Researcher: A methionine set among prolines marks this site on the target, a VOC domain-containing protein.

The target sequence is MNRPIHFEIPAEKPERAMRFYEKVFGWKFERWGGPMEYWTINTGTSEPGINGGLMTRRDPAQPCVNTMDVADLDATVGIVEGAGGQCVVPKMPIPGIGWLAYFKDTEGHIFGAMQADPAAK

The starting minibinder is MKIVRDLFNPKTRVRLDVTRNPDDPDSFIAYAYVYDDDDEDEDSGLSFPPGFFEDEETLEEFLARFRQ

Here is the predicted structure of the unmutated complex.
């Protein structure tokens, strides 16, 4: 809990980016079944590591984002804001998976936090 | 793409554009952009992965949080 569990890579050309990471690191990609152009990234199963996602970049400024696993996302919002950060996208559902929000840290960097909740809608 | 909601939070500097999902018009996709400069145009903002909302009720719950 409170550790990076997910990373997101925006890509101008998703197929090119996926071939690159498959070639360099052996990552596996699967098209996620939602309405967005999004692929899950499996980076391995037998050693410590994290999995991620890749999506079509809508905007050249769209950053790579690390996402932390949290027990209580509403409490996390308060803690982040009390520590000098800012919640920039409030919690939103990922149906069947959990709640996700985005924040800006004291340095201006974007990060996510997700509370697992199979009942999220 | 037709925008059905257009919001800006001046505290966070986030603009939110909401469209209907073209594959399921009962659901919505929200695109979020954050801007560091009050005078910047839309093309210079940092963007985020889009959000997805299955129906208007879940969208409106999110928008209520966004306005705070």
């Amino acid at each position: 809990m409170n550790r990076p569990i997910h990373f997101e890579i925006p890509a101008e050309k998703p197929e090119r980016a996926m071939r690159f990471y498959e070639k360099v690191f052996g990552w596996k990609f699967e098209r996620w079944g939602g309405p967005m152009e999004y692929w899950t990234i499996n980076t391995g199963t037998s050693e410590p590591g994290i999995n991620g996602g890749l999506m079509t970049r809508r905007d050249p400024a769209q950053p790579c984002v690390n996402t932390m696993d949290v027990a209580d996302l509403d409490a996390t919002v308060g803690i982040v804001e009390g520590a000098g950060g800012q919640c920039v996208v409030p919690k939103m559902p990922i149906p069947g998976i959990g709640w996700l929000a985005y924040f800006k840290d004291t340095e201006g960097h974007i990060f996510g936090a997700m509370q697992a909740d199979p009942a999220a809608k | 793409m037709k925008i059905v909601r257009d919001l800006f939070n001046p505290k966070t500097r986030v603009r939110l554009d909401v469209t209907r999902n073209p594959d399921d018009p009962d659901s919505f996709i929200a695109y979020a952009y954050v801007y560091d400069d009050d005078d910047e145009d839309e093309d210079s903002g940092l963007s985020f992965p889009p959000g997805f909302f299955e129906d208007e009720e879940t969208l409106e719950e999110f928008l209520a949080r966004f306005r705070q």

What kind of evidence do we have?

Modeller: Every structure and binding outcome here is a model's prediction, plausible perhaps, but unmeasured. Each mutant is compared with the template, the best design so far.

Researcher: Binder R65, in the helix, rests on target P90 and K91 and hydrogen-bonds to K91's backbone. Does R65F bind worse?

Modeller: Yes, it is predicted to be worse, and no reliable bound structure emerges. Phenylalanine's side chain cannot donate that hydrogen bond, which may be why.

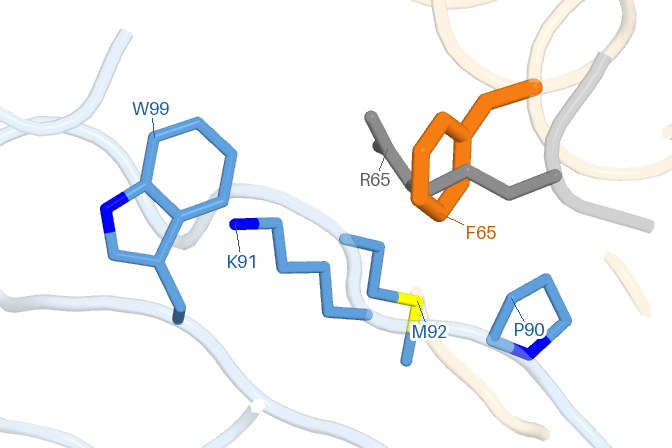
R65F beside target P90, K91 and M92, with the old side chain gray, the new one orange and the target blue. Throughout, dashed lines are the polar contacts of just the one model drawn; the discussion ignores those that don't recur across predictions.

Researcher: Binder S47 touches target Q62, while binder F62 covers target V89, P90 and M92. Can I order S47P with F62R without risking binding?

Modeller: No, predicted binding drops sharply, and the placement becomes uncertain. Arginine brings charge to a nonpolar patch and proline can disrupt a strand, so either could be responsible.

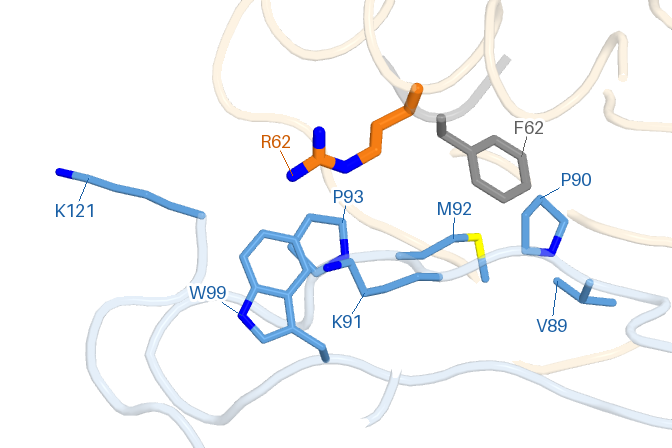
F62R with target V89, P90, M92 and P93.

Researcher: Binder N21 lies against target P35, and binder F66 against target P90. Is N21K with F66I beneficial, detrimental or neutral?

Modeller: Strongly detrimental in the prediction, with no dependable pose. Aromatic rings stack well on proline, so losing F66 may hurt, but the changes are not tested separately.

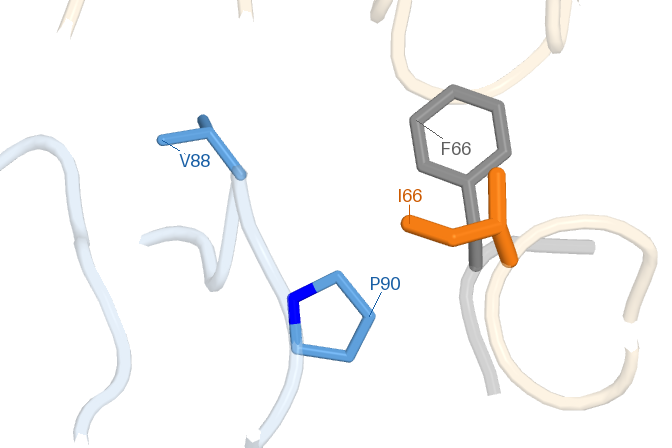
F66I near target V88 and P90.

Researcher: Binder F48 contacts target V88, V89, Y102 and I110, and F62 still covers its patch. Is F48M with F62M a weaker binder?

Modeller: Yes, the model expects so. M48 loses target V88, which binder V34 picks up, and M62 loses target V89. Binder R65 also comes close to the like charge of target K91. Thinner packing and repulsion could both contribute.

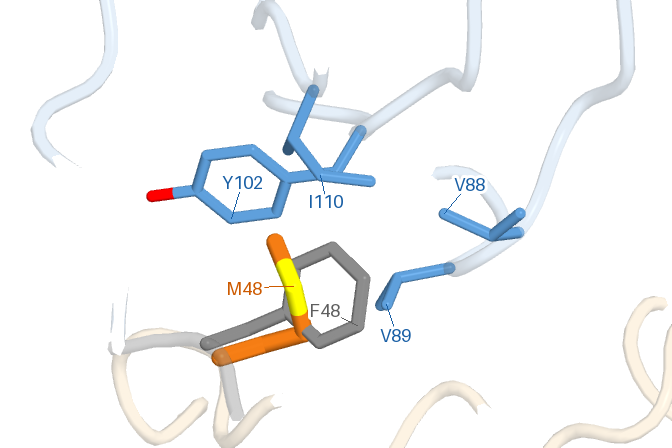
F48M among target V88, V89, Y102 and I110.

Researcher: Binder G45 only grazes target D59 and A61, and binder G51 grazes target M92. Is G45R with G51H a safe order?

Modeller: Yes, predicted binding improves, and this becomes the template. R45 forms a salt bridge with target D59, while H51 rests on target M92 and hydrogen-bonds to P93's backbone. Both add interactions that glycine has no side chain to make, though their shares of the gain are unknown.

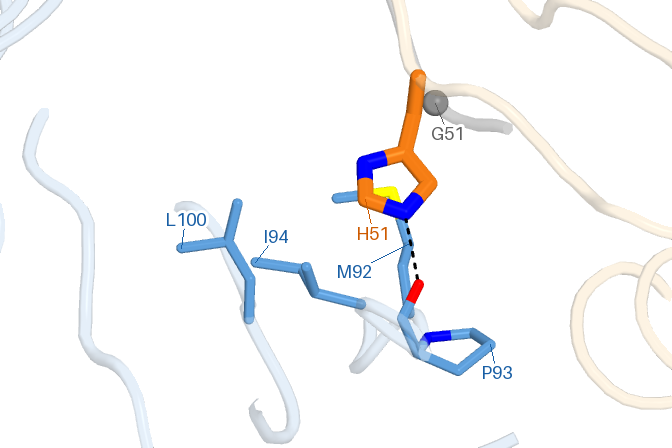
G51H beside target M92, P93 and I94.

Researcher: Binder L46 leans on target A61. How would you label L46S?

Modeller: Neutral, as modelled, so the template stays. Serine only brushes target D59, A61 and P63, while binder R45 gains packing against target D59, and binder P49 against target E8. The leucine seems dispensable here.

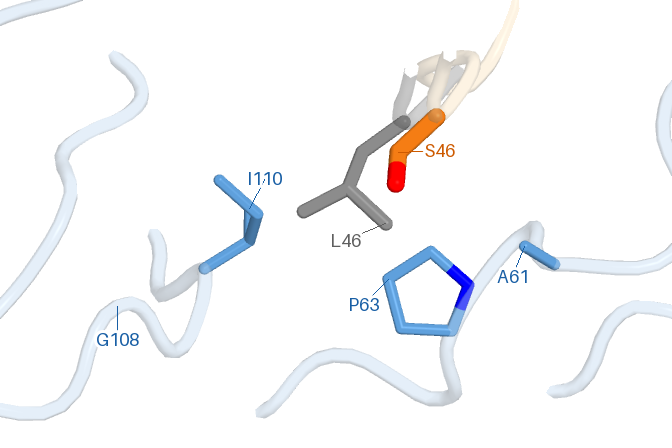
L46S with target A61, P63 and I110.

Researcher: Binder T19 has no consistent target contact, and binder T58 meets target P93 and K121. Does T19I with T58A weaken binding?

Modeller: No, the prediction is about equivalent, and neither change is kept. I19 also finds no steady partner, and A58 scarcely reaches target K121, suggesting that the threonine's contacts contribute little.

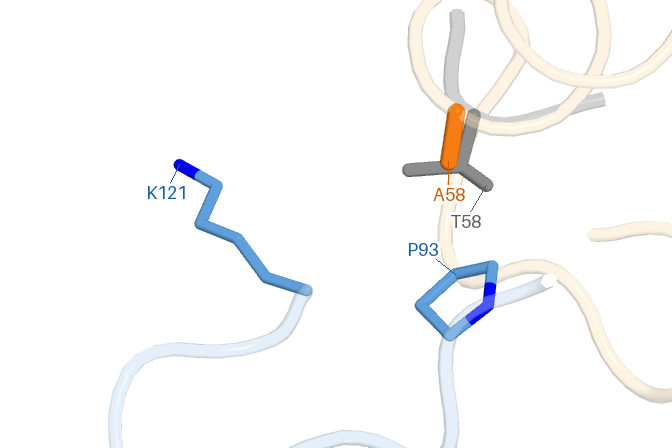
T58A near target P93 and K121.

Researcher: Binder Y33 hydrogen-bonds to target R58, and binder V34 touches target K104. Could I order Y33H with V34F without worry?

Modeller: Yes, predicted binding holds steady, though the template stays. H33 gives up the hydrogen bond and merely skims target D59, while F34 keeps the contact with target K104. That bond looks nonessential, unless the larger F34 compensates.

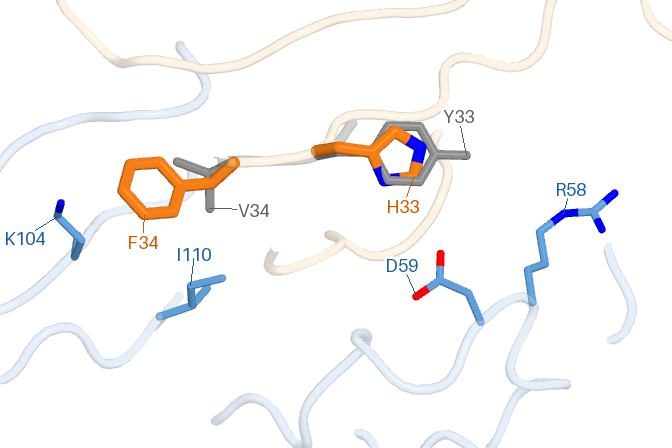
Y33H and V34F with target R58, D59 and K104.

Researcher: Binder S47 now touches target D59 and Q62 and hydrogen-bonds to D59. Binder F62 remains on target V89, P90 and M92. Which label fits S47K with F62L?

Modeller: Detrimental, by a large predicted margin, and the model cannot settle on a complex. Lysine may be too long for its spot, or leucine may cover less than the ring does.

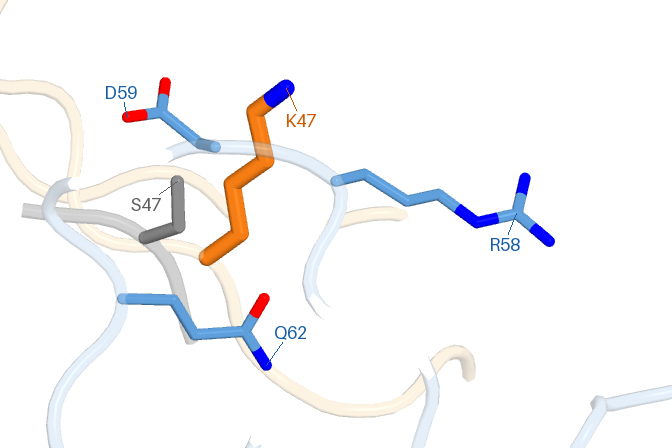
S47K beside target R58, D59 and Q62.

Researcher: Take that same serine, plus binder F52, which sits on target P35. Is S47A with F52L worse?

Modeller: No, it is predicted to be better, and it becomes the template. A47 still fits against target D59 and Q62, without the hydrogen bond. L52 lightly touches target W32, P35, M36 and P93, and binder T12 leaves target V88. These contacts do not explain the gain.

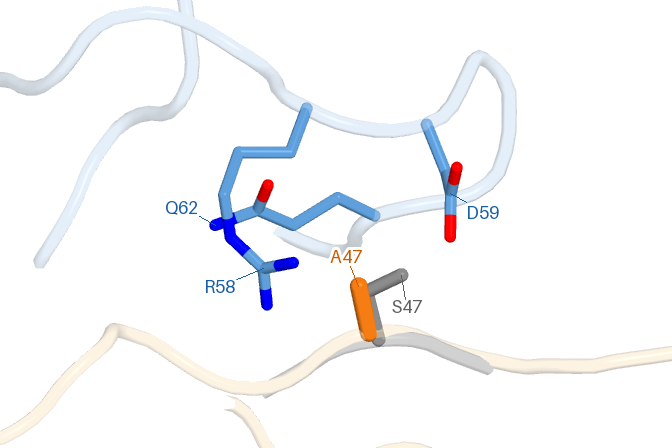
S47A with target R58, D59 and Q62.

Researcher: Binder R65 still holds target P90 and K91, backbone hydrogen bond included. Can I safely order R65G?

Modeller: No, the model says binding likely drops. Glycine hardly reaches target P90, although binder T12, P22 and R45 gain packing elsewhere. Both a ring and no side chain fare worse here, which points to arginine's long reach and hydrogen bond. Glycine may also loosen the helix.

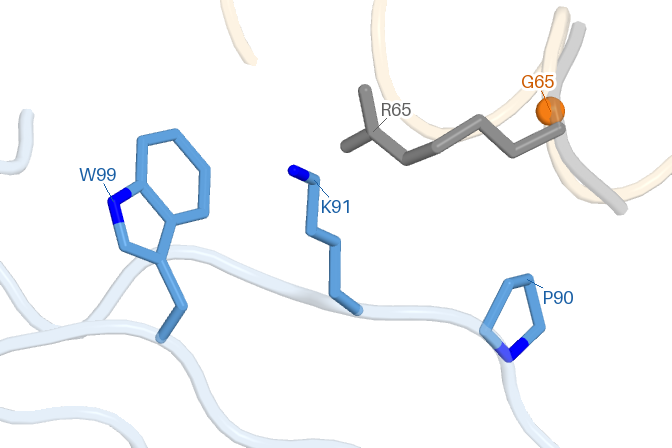
R65G near target P90, K91 and W99.

Researcher: Binder L46 now rests on target I110, and binder A47 on target D59 and Q62. What is the label for L46F with A47P?

Modeller: The prediction is detrimental. F46 lies on target A61 instead, P47 keeps alanine's partners, and binder T12 regains target V88. Proline lacks a backbone NH and may strain the strand, but the bulkier F46 could also be at fault.

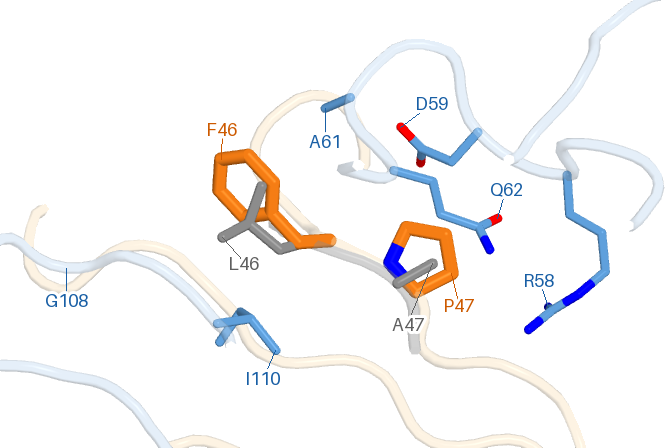
A47P and L46F with target D59, A61, Q62 and I110.

Researcher: Binder N21 still meets target P35, with A47 against target D59 and Q62. Does N21W with A47K bind less well?

Modeller: Yes, far less well in the model. W21 stays on target P35, and K47 gains a salt bridge to target D59. However, binder R45 loses its own bridge to D59, and binder Y31 and Y33 let go of target R58. Lysine may displace existing interactions, though the tryptophan's part is unresolved.

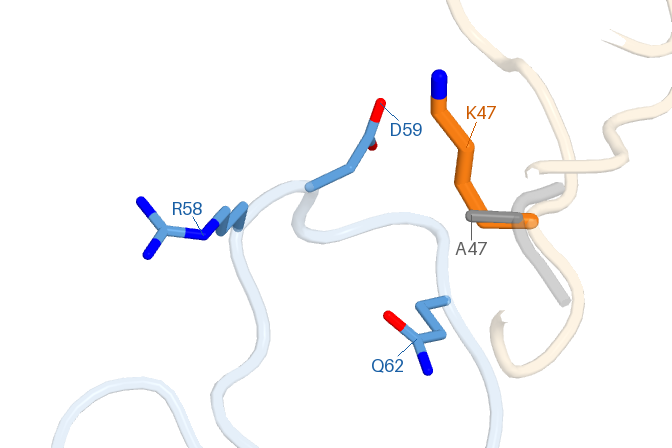
A47K beside target R58, D59 and Q62.

Researcher: Binder V14 contacts target V88, and binder I29 contacts target P35 and M36. Can I order V14L with I29T and expect to keep binding?

Modeller: No, expect a large drop. L14 extends to target V89, but T29 only grazes target M36. Despite some new contacts elsewhere, binder K11 loses its backbone hydrogen bond to target Q86, binder P50 leaves target M36, and binder F66 leaves target P90. Extra bulk at 14 or lost nonpolar surface at 29 may shift the whole fit.

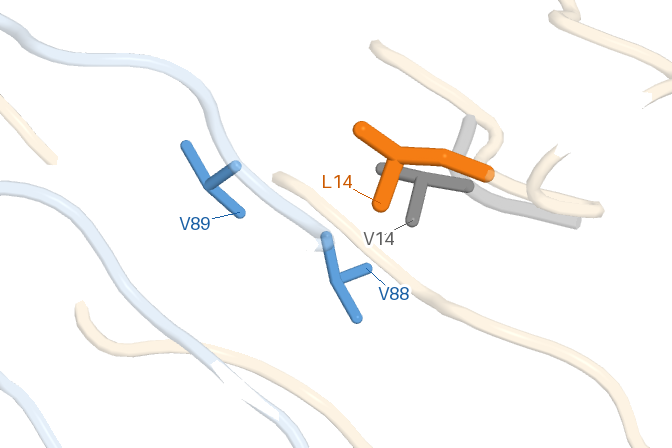
V14L against target V88 and V89.

Researcher: Binder Y31 lies along target R58. Is Y31W beneficial, detrimental or neutral?

Modeller: Predicted neutral, so tyrosine stays. Tryptophan also lies on target R58, while binder I29 loses target M36. Either aromatic face seems to suit the arginine.

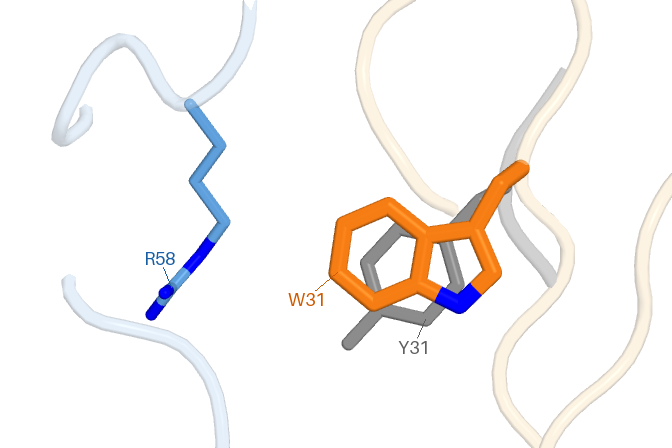
Y31W beside target R58.

Researcher: Binder F48 touches target V88, V89, Y102 and I110, and its backbone hydrogen-bonds to target R58. Is F48L worse?

Modeller: No, it is modelled as better, and the change is kept. Leucine retains target Y102 and I110 but loses the other contacts, while binder V34 moves onto target V88. A compact side chain may fit more easily, but the contacts alone do not explain it. V34 makes the same move in the less favorable mutant with two methionines.

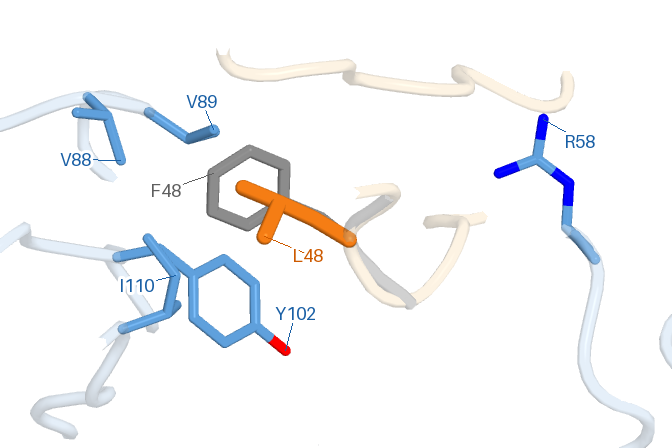
F48L with target V88, V89, Y102 and I110.

Researcher: Which design comes out best overall?

Modeller: The one carrying G45R, S47A, F48L, G51H and F52L. Its predicted binding is far better than the start's, with a confidently modelled interface.

Its sequence is MKIVRDLFNPKTRVRLDVTRNPDDPDSFIAYAYVYDDDDEDEDSRLALPPHLFEDEETLEEFLARFRQ

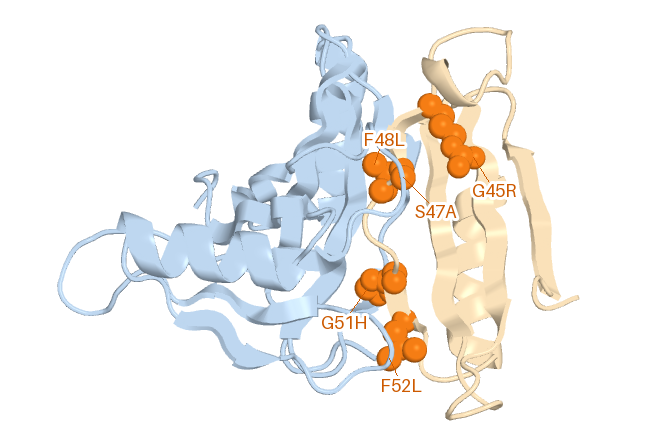
The final complex, with the target pale blue, the binder pale orange and side chains that differ from the start as orange spheres.

Researcher: So what does this target want from a binder?

Modeller: The predictions favor nonpolar cover for the target's stretch from V88 to P93, supplied by binder V14, V34, F53, F62 and F66. They also favor hydrogen bonds to that stretch's backbone from binder R65 and H51. Binder L48 suits target Y102 and I110, and binder I29 covers target P35 and M36. At the polar loop, they favor an aromatic at binder 31 against target R58, arginine at 45 for target D59, and a small residue at 47.

They argue against replacing binder R65. They also disfavor lysine or proline at 47, replacing F62, and the pairs N21K with F66I and V14L with I29T, though all that evidence comes from double changes. An added salt bridge is no guarantee of better predicted binding when neighboring contacts are lost.